Client: My target is lactoylglutathione lyase, an enzyme of methylglyoxal detoxification. The site is a stretch of beta strands with neighboring loops and a little helix.

Target sequence: MINKIHKIGIVTDNIEDAVDFYTQKLGLKVTERFSNEGDEDYVFLDAGGIILELMPQRTMGVAPGVHHISFKVDNLGIATQRLREQGVSITKEPIDVGGDTGISLSFFEGPNNLNLQLYSREERTT

Starting nanobody: DVQLQASGGGSVQAGGSLRLSCVASQNLPYDAVLGWYRQVPGSQRERVALIYRRLIAYAGSVEGRFTISRDNAKNSIYLQMNNLKPEDSAVYYCRAWDRKDYWGQGTQVTVSS

Co-folded model of the target and the binder:
Amino acid sequence: MINKIHKIGIVTDNIEDAVDFYTQKLGLKVTERFSNEGDEDYVFLDAGGIILELMPQRTMGVAPGVHHISFKVDNLGIATQRLREQGVSITKEPIDVGGDTGISLSFFEGPNNLNLQLYSREERTT
Amino acid sequence: DVQLQASGGGSVQAGGSLRLSCVASQNLPYDAVLGWYRQVPGSQRERVALIYRRLIAYAGSVEGRFTISRDNAKNSIYLQMNNLKPEDSAVYYCRAWDRKDYWGQGTQVTVSS
């Protein structure tokens, strides 16, 4: 069962121009930035408890625009299996990142080949 | 199709180090799930390390000793293996998964007492 939208990923051809727009024009705040070695930054902004992720076109290799929508669920395994039983195309099998993260992900294809993601996070008791 | 070429295996004494490399024939998208797996004869492949965007996970048996990384400019995935133990001996396979699942051919790691 979908609880909420967790994140929207947006590919942009100019990370710093996009950051300036979202922070200066819309008043959003950057919560995290990172890059892989040799790559432009990925930037995360808080939009009322939903993450906007800005992703550089050069690294992503696709046209600018909304790239994916991530939905938070309580149990990733159950939700993924329910989608599979309903005939939804699962494009990436469930990933349990493991360790202390508690993060699990799966990916599926929506109408018009939209990239969609299921996300769950559960704090581990140690 | 993506081709993955694994290398860097070899024989070392316990406590030694090796660095495995996996070169892809094409760019690996940032959104690809990348990993290293290992297999001893007669067993299933087991996940050793995984990297997806900024998220990294390790098998408990290697945490603190192994480090996975990627270099997008070189289309490469690495596994730095430190403080190797005899139980780390296996064939190591790199994996890349985007919409299709790709495996390298494997590279043998042998750790002697």

Consultant: Every structure and outcome here comes from a model's prediction of the interface, with nothing measured in a lab.

Client: The start has no reliable pose, so no contacts to compare. What about D31->W in CDR1 with W97->Q in CDR3?

Consultant: Predicted affinity is higher, making this the running best. W31 lies against target H67, H68 and F107, while Q97 grazes target K92 and E93. The new ring plausibly anchors the pose.

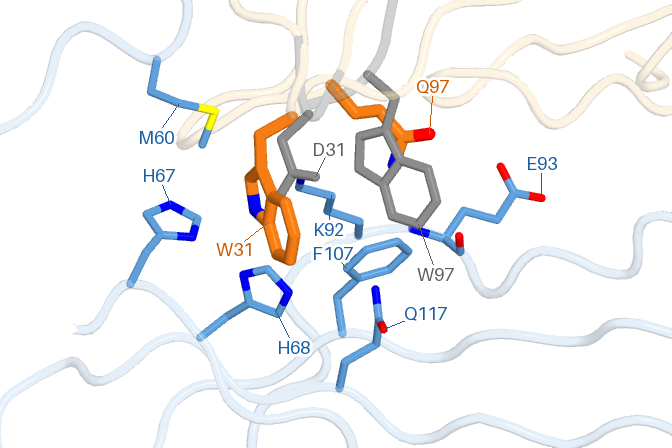
D31->W and W97->Q, old side chains gray and new orange, with target H67, H68, K92 and F107 in blue. Dashes in these pictures mark polar contacts in a single prediction; the description keeps to bonds found in a majority of the models.

Client: And Y52->F with R54->S in CDR2? Y52 touches target I95, L105 and F107 and hydrogen-bonds to Q117; R54 meets target E32 and F34.

Consultant: The variant ranks far worse and is dropped. No dependable pose remains, perhaps because both the hydroxyl and the salt bridge to target E32 are gone.

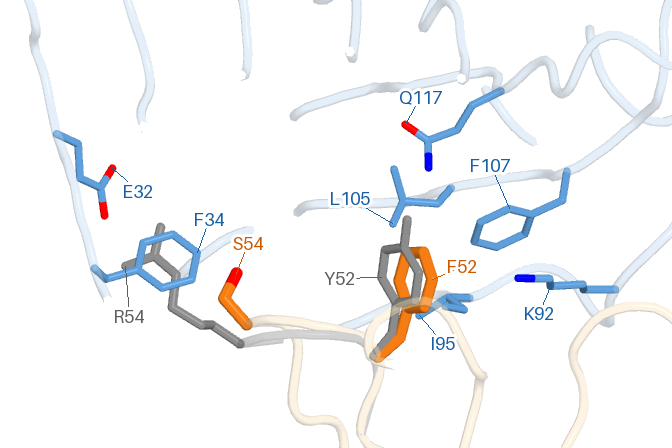
Y52->F and R54->S overlaid on the earlier pose, near target E32, F34 and Q117.

Client: What of Y30->P in CDR1 and R53->E in CDR2? Y30 touches target F34, N36 and Y42; R53 pairs with target E53 but sits near positive K7.

Consultant: The pair is predicted to be beneficial and is kept. The pose shifts, and P30 retains target F34 and Y42. Binder E53 touches target F34 and pairs with K7, which may outweigh repulsion from target E53.

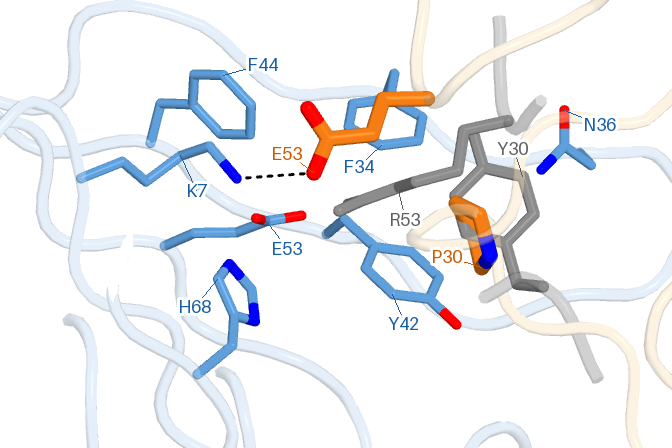
Y30->P and R53->E with target K7, F34, Y42 and E53.

Client: How about N27->D in CDR1 and L50->I in CDR2? N27 bonds to the target's T59 backbone and touches M60; L50 contacts target V97.

Consultant: Predicted affinity is lower, so neither stays. D27 has no stable contact, I50 moves to target I95, and the shifted pose loses the bridge to target K7. Aspartate's inability to donate a side-chain hydrogen bond may contribute.

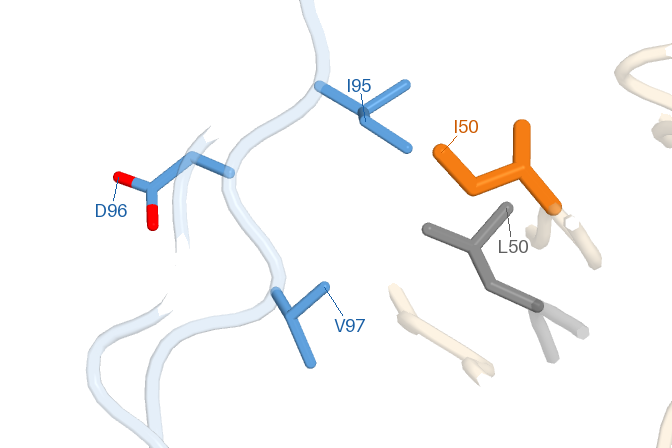
L50->I beside target I95, D96 and V97.

Client: What if W31->D and E53->R restore two starting residues? W31 covers target H67, H68, F107, N115 and Q117; binder E53 meets target K7 and F34.

Consultant: That is predicted to bind far worse and is discarded. In an altered pose, R53 pairs with target E53, but D31 makes only a backbone bond to target K92. Lost aromatic packing probably matters.

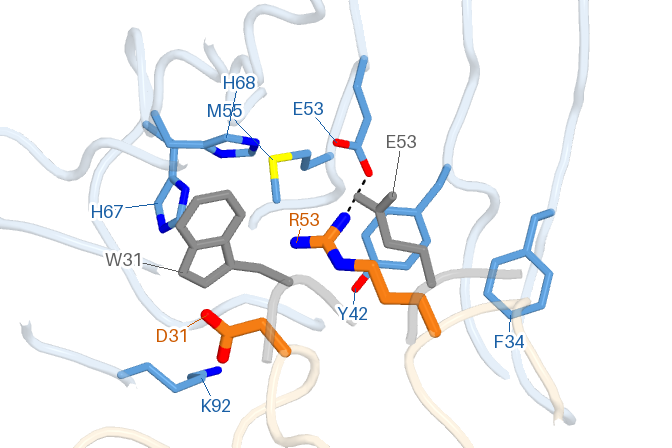
W31->D and E53->R with target E53, H67, H68 and K92.

Client: And E53->R with D98->E in CDR3, where D98 touches target F107?

Consultant: It ranks far worse, leaving the running best unchanged. There is no convincing pose despite W31. Arginine near target K7 is a suspect, though D98->E could also be responsible.

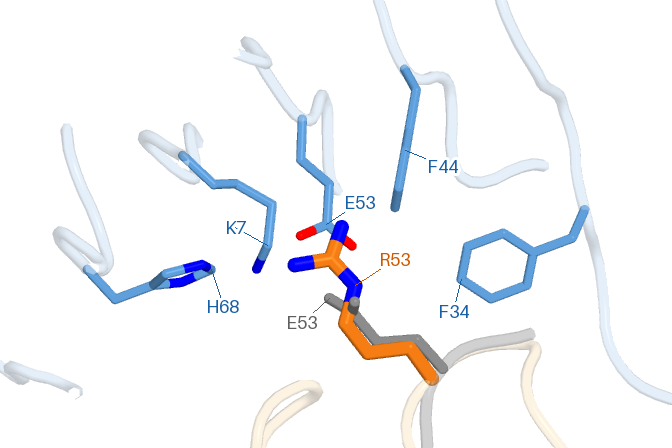
E53->R overlaid on the earlier pose, near target K7, F34 and E53.

Client: What about L50->G and Y52->R? L50 rests on target V97; Y52 touches target L105 and bonds to Q117.

Consultant: Predicted affinity is far lower, and both are dropped. No reliable pose emerges. Removing one side chain and charging another likely suits this hydrophobic patch poorly.

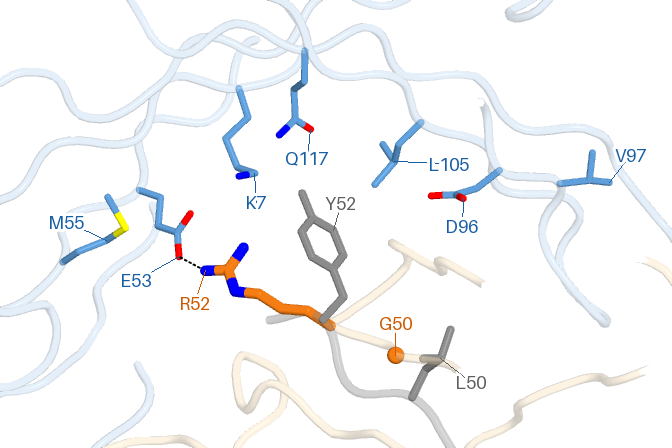
L50->G and Y52->R with target V97, L105 and Q117.

Client: In CDR3, R95 has no consistent contact and Q97 touches target I95. How do R95->N and Q97->Y fare?

Consultant: This variant ranks better and becomes the running best. Y97 hydrogen-bonds to target T91 and lies against T91, K92 and F107. N95 only brushes target K92, so the tyrosine looks the likelier contributor, though neither edit is isolated.

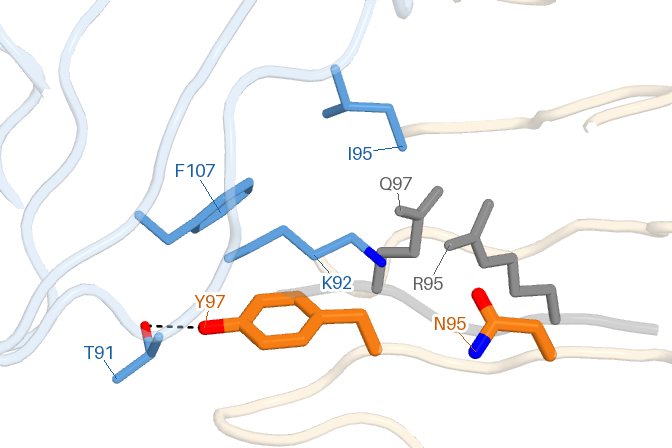
R95->N and Q97->Y with target T91, K92 and F107.

Client: And E53->D with R99->K in CDR3? Binder E53 touches target F34. R99 forms a salt bridge with target E109 and bonds to N115 and the N113 backbone.

Consultant: Together they are predicted to be strongly deleterious and are rejected. D53 keeps similar contacts, while K99 merely skims target T91, N113 and N115. Lost polar bonds may contribute, but the contacts don't clearly explain so large a drop.

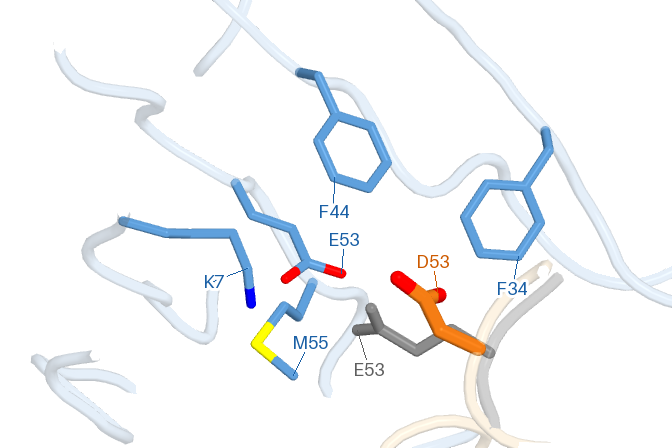
E53->D near target K7, F34 and E53.

Client: What about Y52->I with R54->S? Y52 now meets target V97, L105 and Q117; R54 meets target E32 and F34.

Consultant: The variant is predicted to bind far worse and is set aside. The pose moves, putting I52 on target L105 and F107, and S54 on target F44. Packing apparently cannot replace the bonds to target Q117 and E32.

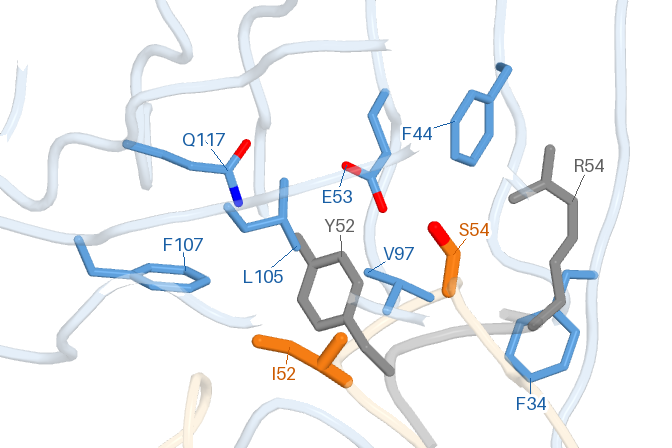
Y52->I and R54->S with target F44, L105, F107 and Q117.

Client: And V33->Y in CDR1 with Y97->F? V33 touches target F107; Y97 bonds to target T91.

Consultant: It ranks worse, so the running best stands. Y33 bonds to target K92 and touches I95. F97 keeps the ring's packing but loses the hydrogen bond. Either that loss or the bulk of Y33 could be the cost.

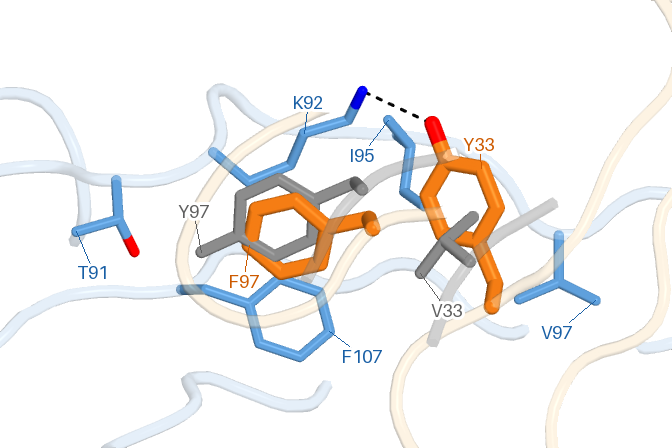
V33->Y and Y97->F with target T91, K92, I95 and F107.

Client: How about W31->F and R99->H? W31 spans target M55, M60, H67, H68, F107 and N115; R99 still engages target E109, N113 and N115.

Consultant: The pair is predicted to be neutral and is not adopted. F31 covers much the same patch, while H99 only grazes target T91 and N115. A smaller ring seems sufficient, and the arginine's bonds are either dispensable or compensated.

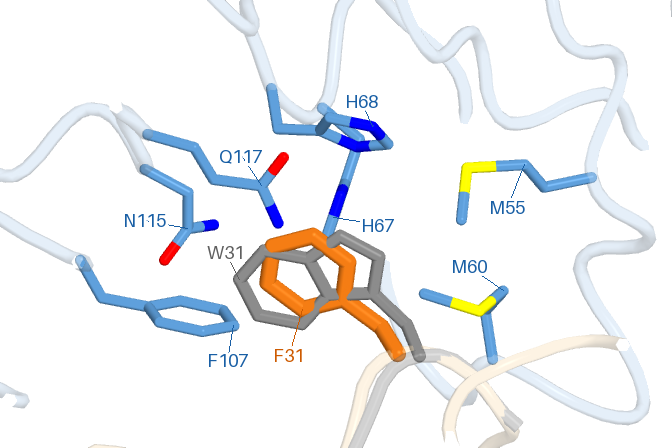
W31->F among target M55, H67, H68 and F107.

Client: From that same W31 patch, and Y97 on target T91, K92 and F107, what do W31->D and Y97->W do?

Consultant: Predicted affinity is lower, and neither is kept. W97 retains those neighbors, bonding to the target's T91 backbone. D31 bonds to target H67 but touches only H67 and M60, and binder R99 loses its salt bridge. Thinner packing is a likely cause.

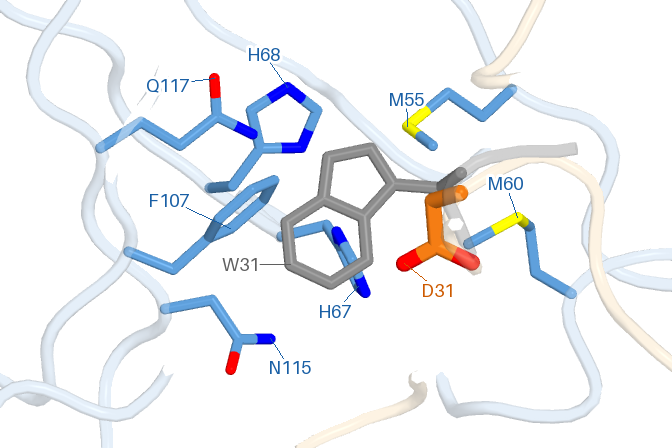
W31->D among target M60, H67, H68 and F107.

Client: And P30->A with W31->Y? P30 sits on target F34 and Y42, with W31 still on the histidine patch.

Consultant: This is predicted to bind better, and both carry forward. A30 keeps those contacts and adds a backbone hydrogen bond to target Y42, possibly through the amide hydrogen that proline lacks. Y31 covers target M55, H67, H68, F107, N115 and Q117. Either edit may help.

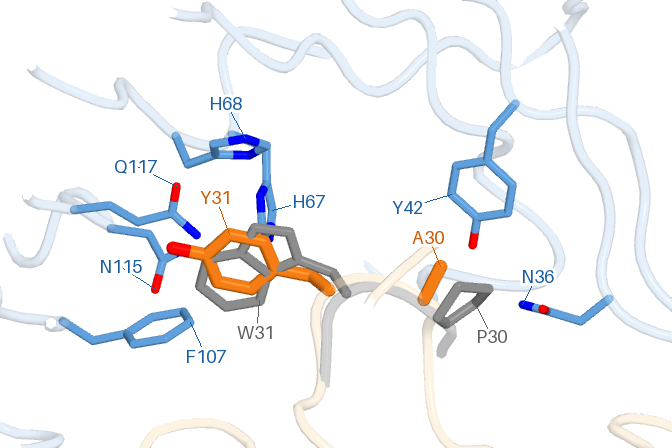
P30->A and W31->Y with target Y42, H67, H68 and F107.

Client: What about P29->I in CDR1 and A57->L in CDR2? P29 touches target M60, and A57 target V97.

Consultant: The variant ranks worse and is dropped. L57 reaches target D96, V97 and G99, but I29 has no lasting contact and binder A30 leaves target F34 and Y42. Proline may have been holding CDR1 in shape.

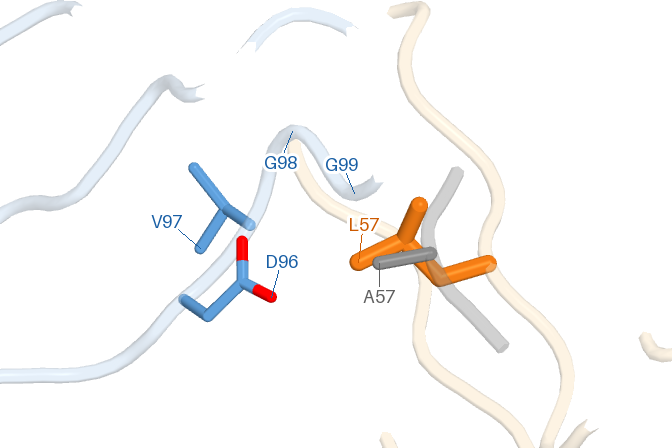
A57->L beside target D96, V97 and G99.

Client: And Y31->D with R99->Y? Y31 occupies the histidine patch, and R99 pairs with target E109.

Consultant: Predicted affinity is far lower, so both are discarded. D31 touches only target M60, while Y99 rests on target H67 and N115 with no salt bridge. Losing the ring at binder position 31 again seems costly.

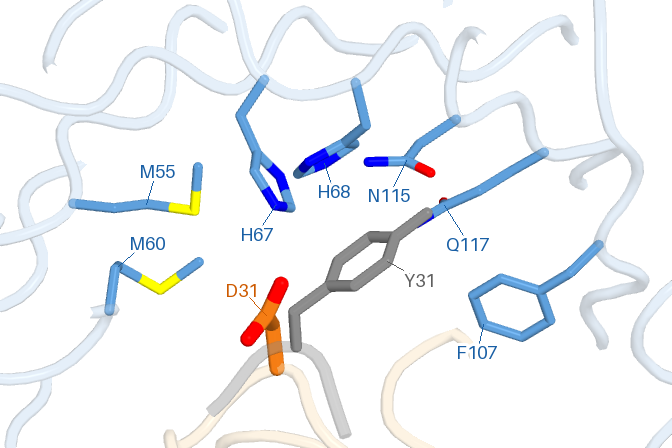
Y31->D among target M60, H67, H68 and F107.

Client: Which design is best overall?

Consultant: The one carrying Y30->A, D31->Y, R53->E, R95->N and W97->Y relative to the start. It ranks far better than the start, with a confidently predicted interface.

Final sequence: DVQLQASGGGSVQAGGSLRLSCVASQNLPAYAVLGWYRQVPGSQRERVALIYERLIAYAGSVEGRFTISRDNAKNSIYLQMNNLKPEDSAVYYCNAYDRKDYWGQGTQVTVSS

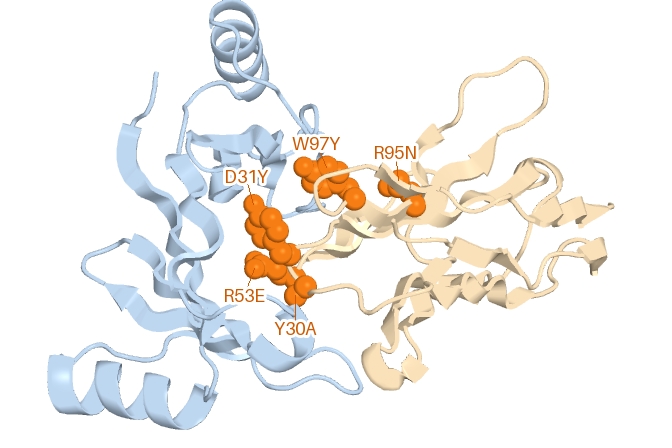
The final complex, target pale blue and binder pale orange, with side chains that differ from the start as orange spheres.

Client: What does this target want from a binder?

Consultant: In CDR1, the predictions favor an aromatic at 31 against target H67, H68 and F107, alanine at 30 by target Y42, and retaining N27 and P29. In CDR2, they favor leucine at 50, tyrosine at 52 bonding to target Q117, glutamate at 53 near target K7, and arginine at 54 facing target E32. In CDR3, they favor tyrosine at 97 on target T91 and, less certainly, arginine at 99 by target E109.

They disfavor aspartate at binder position 31, arginine at 53, and stripping the polar groups from 52 and 54 together. Because the edits come in pairs, each single-position preference remains an inference.